Client: My target is a PPC domain-containing protein from Actinomycetes, possibly just one domain of it: MIVFEVLSGELVDGLSRQAAEAGITDAAIVSLIGAADSFTVSTMPEGDALKDNITKYDLPGEMTGTGEIRNGLVHLHVVMGVEGDRAIAGHLHESVIGTHFARAYAIPTA

The starting binder is an antibody Fv: VH: EVQLVESGGSVVQPGRALRLSCAASGITAYRYGTYWVRQAPGKGLEWLGVIKAFEDPTYYADSVKGRFTISRDNSKNTLYLQMNSLRIEDTAVYYCAKEGVKIEGTDTADYVWGQGTTVTVSS VL: QSVLTQPRSVSGSPGQSVTISCTGTSSDVEDLNYVSWYQQHPGKAPKFMIYDVSKRLSGVPDRFSGSKSGNTASLIISGLQAEDEADYYCSSYTKKNQEVFGGGTQLTVL

This is the structural model for those sequences.
Amino acid sequence: MIVFEVLSGELVDGLSRQAAEAGITDAAIVSLIGAADSFTVSTMPEGDALKDNITKYDLPGEMTGTGEIRNGLVHLHVVMGVEGDRAIAGHLHESVIGTHFARAYAIPTA
Amino acid sequence: EVQLVESGGSVVQPGRALRLSCAASGITAYRYGTYWVRQAPGKGLEWLGVIKAFEDPTYYADSVKGRFTISRDNSKNTLYLQMNSLRIEDTAVYYCAKEGVKIEGTDTADYVWGQGTTVTVSS
Amino acid sequence: QSVLTQPRSVSGSPGQSVTISCTGTSSDVEDLNYVSWYQQHPGKAPKFMIYDVSKRLSGVPDRFSGSKSGNTASLIISGLQAEDEADYYCSSYTKKNQEVFGGGTQLTVL
């Protein structure tokens, strides 16, 4: 098991860079934990599973998630806990880490 | 600031091939879908196809399917439109564009189009 | 032709209102929940004006508004000004994960 930590900057880029430095092209991300200062997720419209509704949230969120690294590309699905005991979930396109951290626990698969 | 810059437009003969580039800056291109649109002289806008985020599936308009291919080089943060078997009716300004991102709590979305590159197919 | 039908042209006098329609003509363009509107002046790249039927982008005057009813989306321009003279395109998505544009409407300000 390999642990990747991002303390600042964009999360997907940070994980991708560390995976590349470690020579990891394929992995399961079995746990993602942390918090973000902002995040962008996509969901699907009710009537069309092929369309992406992409929304940026300029607000902090408590992060939990899972994902994979496939052919060197990081794919993350998250649930972000936000003010009002709400959860915002989806495919993570980007997330700014600054105030806290993000930590991904990865198991290489290839 | 997110920018898309098209290049590679030129004058070519029918039946030839041409590759257009779309250089992205201010974003990591594989994290968003990117699409191509063209406009023939005096005509309307025509969507050509898209390369989707992350897993690189592509979709094409019926008018260009089989002749045009969209690809992405992640190391150069650049997208390509490969155009084969060019016809006179492919003469147009070609634009690349990023999928829109809605900004929660506002009426604002982040949409980016390039300025276009011109392809002329003539003998 | 296009699965989105727009009138070829509309006209109005300064200060009046005009409506540009965009009608889905195929079962492949169902609910028009994601209709966008573009403005294009001669010799210029298209300018994105309205997304998700009715939401204006930043910098778009509030005299531009959008709505839909059934299979028809509408761009309404109130208080016409000379600079509104342009071509206008709607767009939406098909069930085949394709974006389609309407044929365009030429607005003339008399």

Where do they meet?

Consultant: Numbering runs sequentially along each chain, and I mark every binder residue as heavy or light. Heavy CDR-H3 pairs backbone to backbone with the target strand carrying I54 and K56. CDR-H1 lies against target E10, V12, D13, S16, H93 and E94, while CDR-H2 reaches target D52, R70, H91 and H93. The light chain covers a target loop at P45, L50 and K51. All structures and outcomes here are a model's predictions, not measurements, and real binding may differ.

Client: What does heavy F54I do?

Consultant: Predicted binding is stronger, and this variant becomes the running best. The phenylalanine in CDR-H2 rests against target H91 and H93, whereas isoleucine sits against H75 and H91. Elsewhere, heavy Y30 gains a hydrogen bond to the backbone of target V74, heavy Y32 meets target I54, and heavy K102 bonds to target N53. The smaller, branched side chain may let the neighbouring loops settle closer.

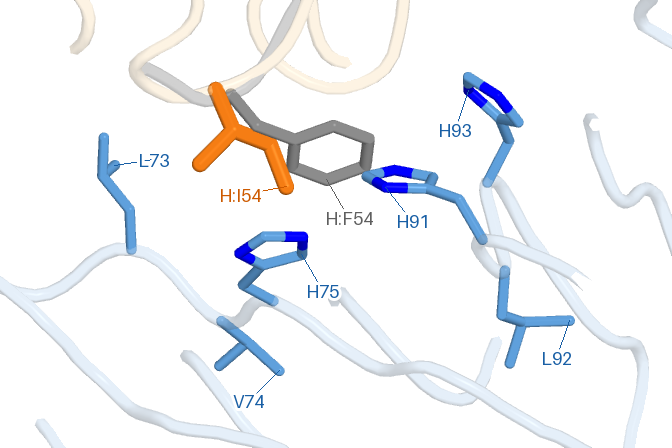
Heavy F54I, with the old side chain in gray, the new one in orange, and target residues including H75, H91 and H93 in blue. In every panel, a dashed line is a polar contact in that particular model; the text follows the consensus of the predictions, so the two can differ.

Client: And heavy G100M with light N97D?

Consultant: Computed binding goes up, so both replacements join the running best. The methionine in CDR-H3 only grazes target I54, as glycine does. In CDR-L3, aspartate gives up the asparagine's hydrogen bond to the backbone of target L50, but lies against both L50 and K51. Its charge may suit that lysine, although target D48 is also close. The bond from heavy K102 to target N53 disappears. These contacts don't clearly explain the gain, and neither replacement can take sole credit.

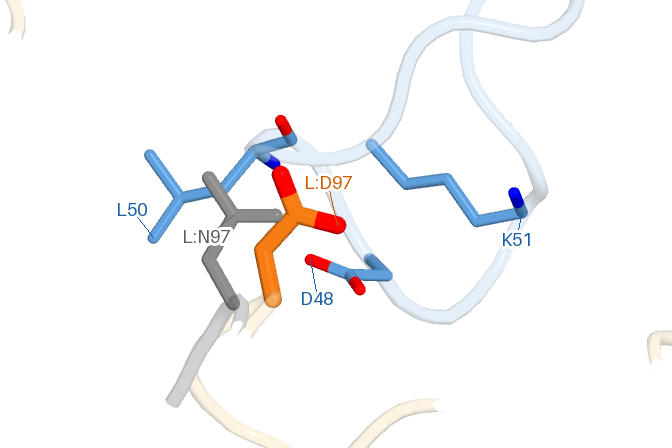
Light N97D beside target D48, L50 and K51.

Client: How about heavy Y32P?

Consultant: This variant is less likely to bind, by the model, and is set aside. The CDR-H1 tyrosine fits against target I54, H93 and E94 and hydrogen-bonds to E94, while proline hardly reaches that surface. Heavy T28 and Y30 also lose their bonds to target D13 and S16, which suggests that proline disturbs the loop as well.

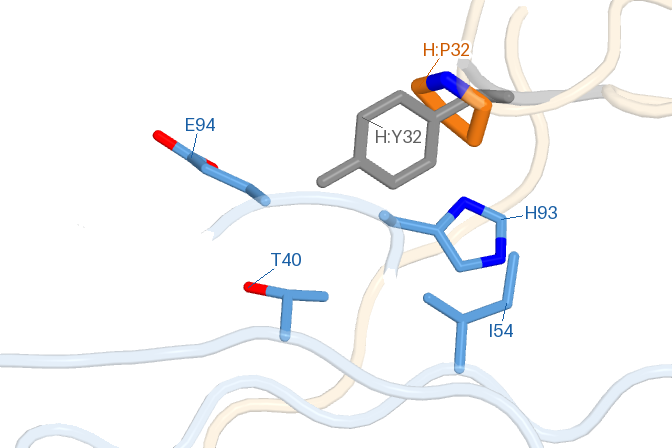
Heavy Y32P with target T40, I54, H93 and E94.

Client: What if heavy Y32D comes with heavy T28I?

Consultant: Predicted binding is far weaker, and neither is kept. Aspartate hydrogen-bonds to target H93 but lacks the ring's broad contact, and probably sits poorly near acidic target E94. Isoleucine touches target D13 without the threonine's hydrogen bond. Heavy E99 and V101 also lose contact with target I54 and K56, respectively. Either replacement could contribute.

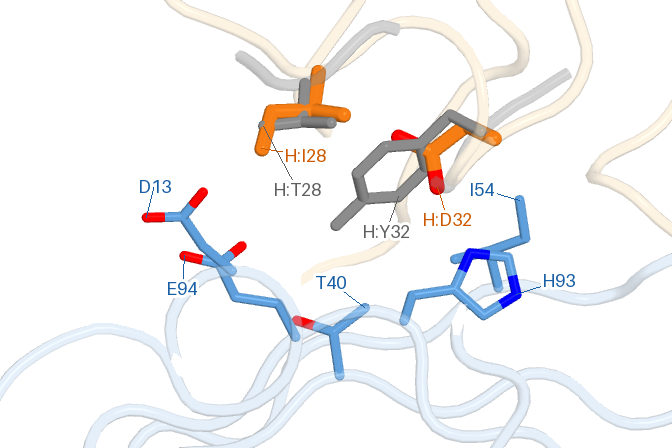
Heavy Y32D and T28I with target D13, I54, H93 and E94.

Client: What happens with heavy Y111F?

Consultant: Computed binding stays about level, so the running best stands. Neither ring at this CDR-H3 position makes lasting contact with the target, so the hydroxyl seems to matter little.

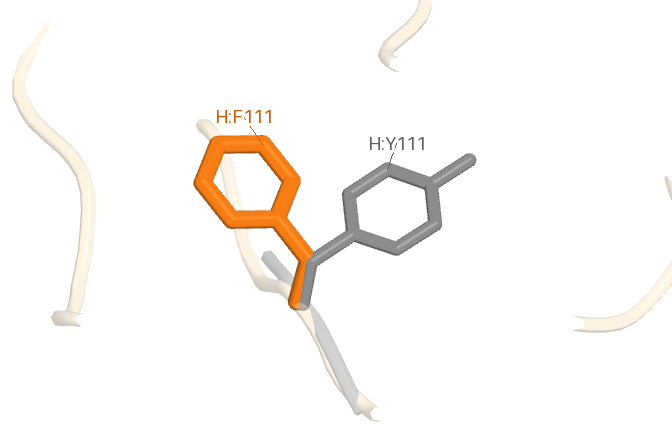
Heavy Y111F, with no target residue near enough to draw.

Client: And heavy R31Y together with light Y93W?

Consultant: The variant is about equal by the score and isn't adopted. The CDR-H1 arginine forms salt bridges with target E10, D13 and E94. Tyrosine covers much the same surface, with hydrogen bonds to target E10 and the backbone of D13 instead, and the backbone bond to target H93 survives. In CDR-L3, tryptophan leans on target K51 just as tyrosine does. The salt bridges appear replaceable, at least in this pairing.

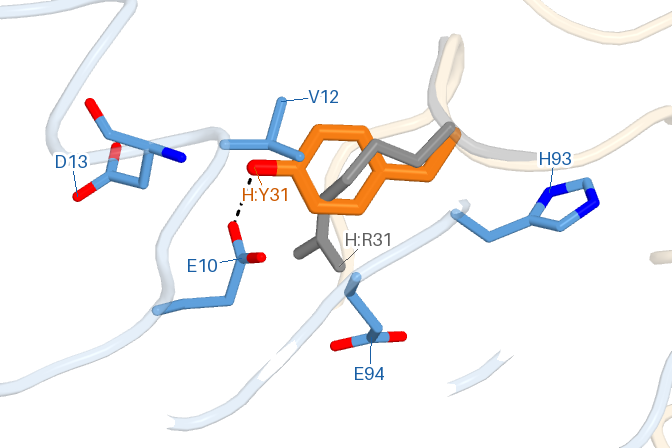
Heavy R31Y among target E10, V12, D13, H93 and E94.

Client: What about heavy V101M?

Consultant: Computed binding goes down sharply, so valine stays. It nestles against target I54 and K56, right beside the CDR-H3 backbone pairing. Methionine keeps those contacts and extends to target T40, while heavy Y30 loses its bond to target V74. Other contacts appear too, so the size of the drop is hard to explain. Possibly a short, beta-branched residue suits this strand-like stretch better than a long, flexible one.

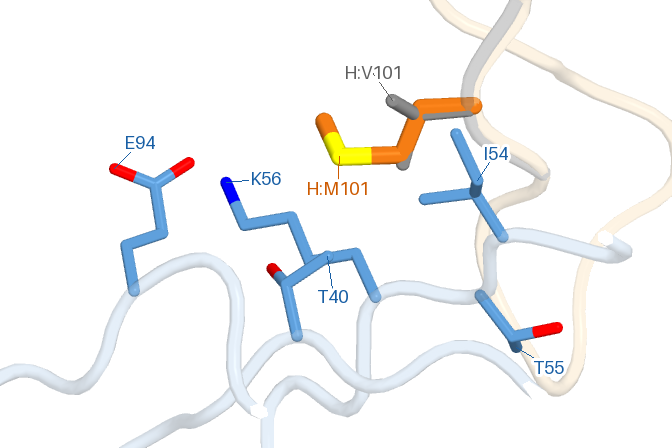
Heavy V101M beside target T40, I54 and K56.

Client: Suppose we combine heavy I54G, M100A and I103T with light Y34H.

Consultant: That is far inferior by the score, and none carries forward. Glycine gives up the CDR-H2 contact with target H75 and H91. In CDR-L1, tyrosine lies against target P45, K51 and N53 and hydrogen-bonds to N53, whereas histidine only brushes P45 and K51. Heavy positions 100 and 103 stay marginal to the interface. Thinning separate patches at once is a plausible cause.

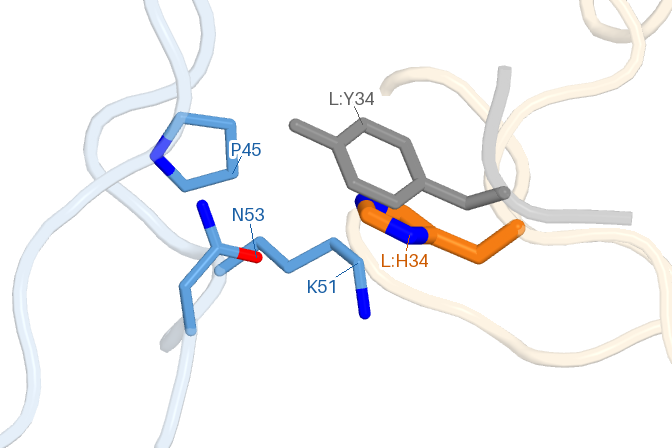
Light Y34H with target P45, K51 and N53.

Client: What comes of heavy R31P, E99K, V101P and E104I?

Consultant: The variant is much less likely to bind, by the model, and is dropped. It has no reliable placement on the target, so its contacts are unknown. In the running best, heavy R31 bonds through its backbone to target H93, and the other residues line the target strand from I54 to Y57. Prolines restrict the backbone and lack an amide hydrogen, so they might distort both loops.

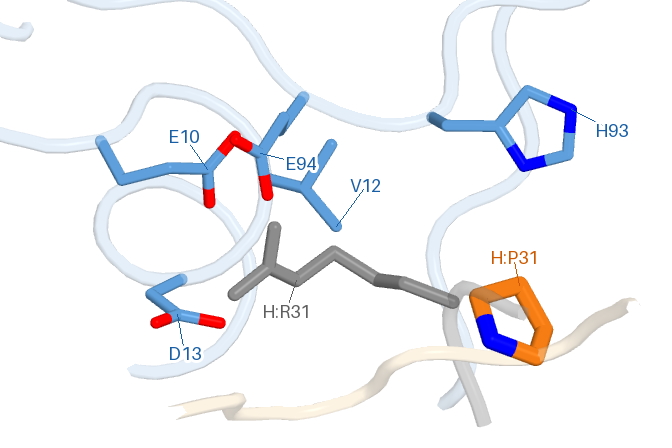
Heavy R31P, overlaid on the earlier design's pose, near target E10, D13, H93 and E94.

Client: And heavy R31Y, Y32N and E99W with light D97Y?

Consultant: Predicted binding is much weaker, so the running best is unchanged. Again the model finds no dependable arrangement. The variant removes the heavy Y32 ring and puts bulky aromatics where heavy E99 meets target I54 and light D97 meets target L50 and K51. Lost packing or crowding could be responsible, but the effects can't be separated.

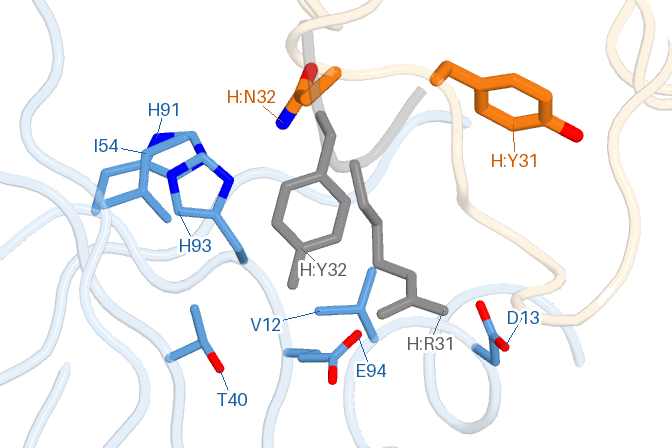
Heavy R31Y and Y32N, overlaid on the earlier design's pose, with target D13, I54, H93 and E94.

Client: How does heavy Y30R with A53L fare?

Consultant: Computed binding goes down, and both are left out. Arginine keeps the hydrogen bond to target S16 and adds a salt bridge to D13, but loses the tyrosine's packing against target V12 and L73 and its bond to V74. Leucine in CDR-H2 gains contact with target H91. My reading is that the hydrophobic patch prefers a ring, though the leucine may share the blame.

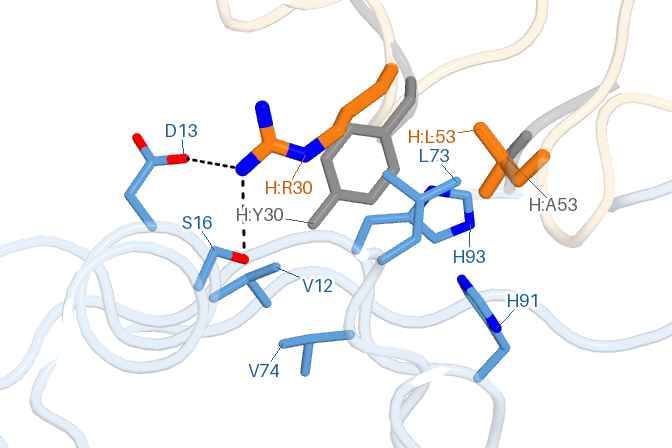
Heavy Y30R and A53L with target V12, D13, S16, L73, V74 and H91.

Client: What about light Y34L alone?

Consultant: Predicted binding hardly moves, and tyrosine is retained. Leucine still touches target K51 but lets go of P45 and N53, so those contacts look dispensable here.

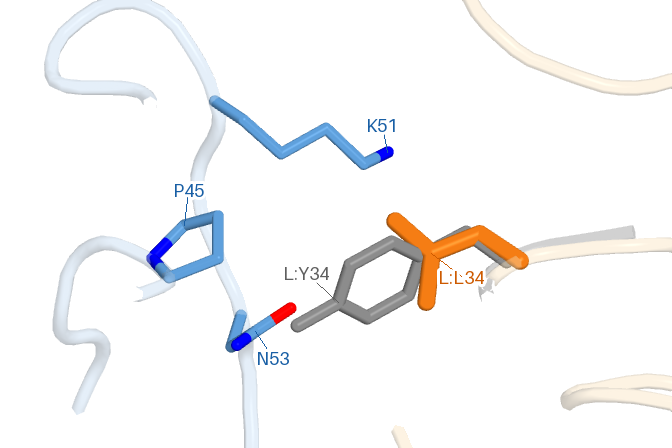
Light Y34L next to target P45, K51 and N53.

Client: Then heavy I27Y, R31S, K102R and D110E?

Consultant: This variant is superior by the score and becomes the running best. In CDR-H3, glutamate forms a salt bridge with target K56, which the shorter aspartate scarcely reaches. Heavy S31 gives up the arginine's salt bridges but hydrogen-bonds to target H93 through both backbone and side chain. Heavy R102 preserves the strand pairing, and heavy position 27 stays off the target. The gain comes despite lost contacts from heavy T28, K52 and I54 to target D13, D52 and H91, respectively. The new salt bridge is an appealing explanation, but no variant isolates it.

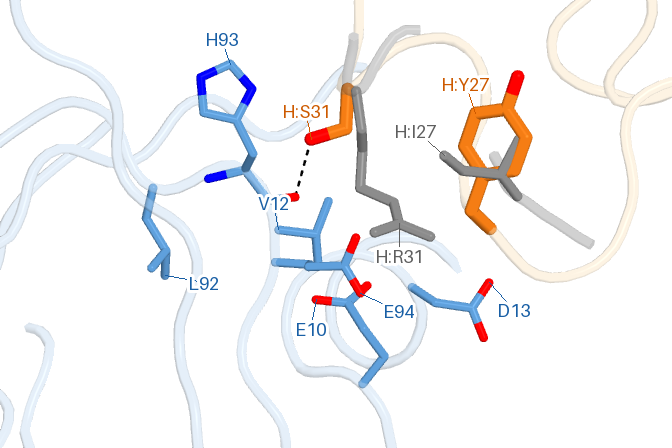
Heavy R31S and I27Y with target E10, D13, H93 and E94.

Client: What does heavy Y111F do on this background?

Consultant: It is about as likely to bind, by the model, and isn't taken up. The position still has no stable target contact. Light E30 and D97 gain salt bridges to target K51, without evident benefit.

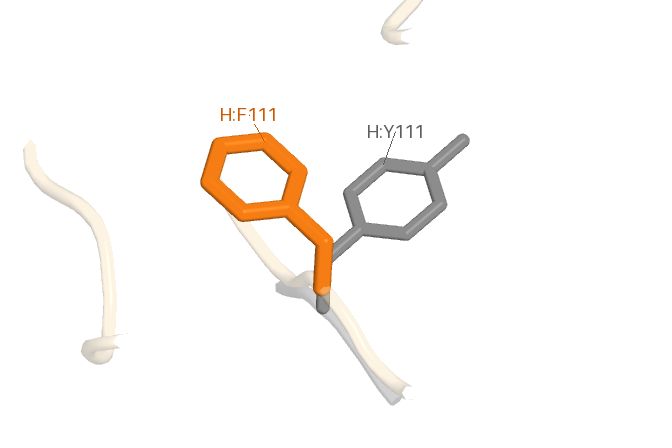
Heavy Y111F, with no target residue within drawing range.

Client: And heavy E55G with E110F?

Consultant: Computed binding goes down steeply, so both glutamates stay. The variant can't be placed with confidence. In the running best, heavy E55 in CDR-H2 hydrogen-bonds to target N71, and heavy E110 pairs with target K56. Neither glycine nor phenylalanine can supply those side-chain bonds, and glycine may also loosen its loop.

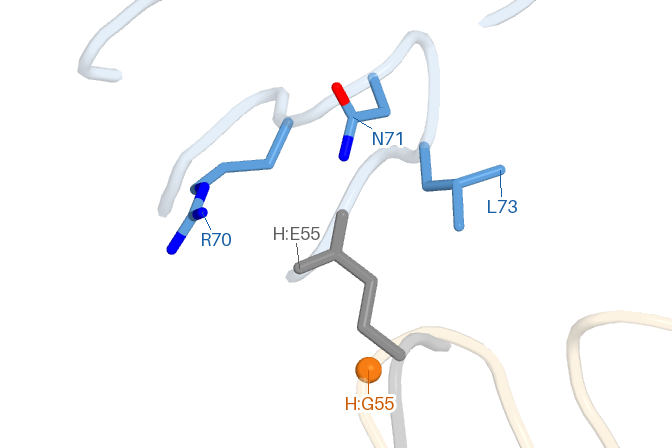
Heavy E55G, overlaid on the earlier design's pose, near target R70, N71 and L73.

Client: What about heavy T28E and R102Y with light E30Y and Y34I?

Consultant: Predicted binding is far weaker, and the set is discarded. Heavy E28 presses a negative charge against target D13, and heavy E99 now sits near target D52, so repulsion may contribute. Heavy Y102 keeps the backbone pairing and adds contact with target T55. Light Y30 removes a charge near target D48 but makes no lasting contact, while light I34 holds target K51 and loses P45. No single cause is established.

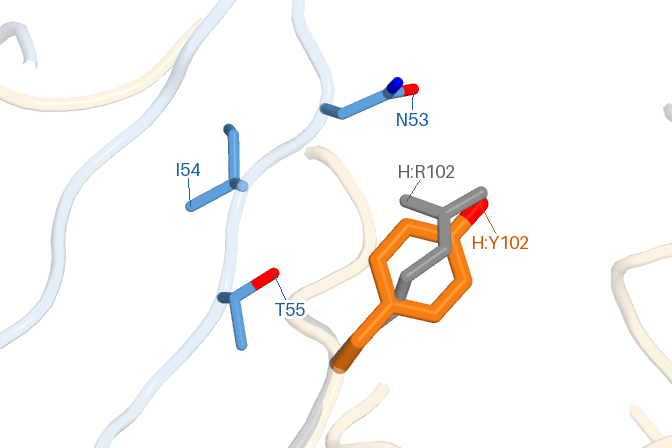
Heavy R102Y beside target N53, I54 and T55.

Client: Which design is best overall?

Consultant: It carries heavy I27Y, R31S, F54I, G100M, K102R and D110E, plus light N97D. Its predicted binding is far stronger than the starting design's, and its interface is modelled with confidence: VH: EVQLVESGGSVVQPGRALRLSCAASGYTAYSYGTYWVRQAPGKGLEWLGVIKAIEDPTYYADSVKGRFTISRDNSKNTLYLQMNSLRIEDTAVYYCAKEMVRIEGTDTAEYVWGQGTTVTVSS VL: QSVLTQPRSVSGSPGQSVTISCTGTSSDVEDLNYVSWYQQHPGKAPKFMIYDVSKRLSGVPDRFSGSKSGNTASLIISGLQAEDEADYYCSSYTKKDQEVFGGGTQLTVL

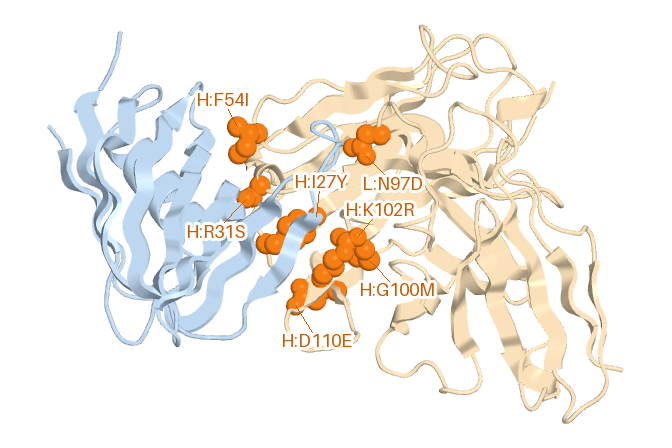
The whole final complex, with the target pale blue, the binder pale orange, and side chains that differ from the start as orange spheres.

Client: So what does this target want from a binder?

Consultant: The predictions favor backbone pairing from heavy 102 and 104 to the target strand at I54 and K56, with compact valine at heavy 101. They favor tyrosines at heavy 30 and 32, which combine packing with hydrogen bonds, and isoleucine over phenylalanine at heavy 54, by target H75. Glutamates at heavy 55 and 110, facing target N71 and K56, also look useful, though their support, like that for heavy Y30, comes from combined replacements. Heavy 31 seems to accept arginine, tyrosine or serine, each keeping the backbone bond to target H93, and light 34 tolerates leucine against target K51. The predictions argue against proline at heavy 32 and methionine at heavy 101 and, less certainly, against an acid beside target D13 or trimming several contact patches at once.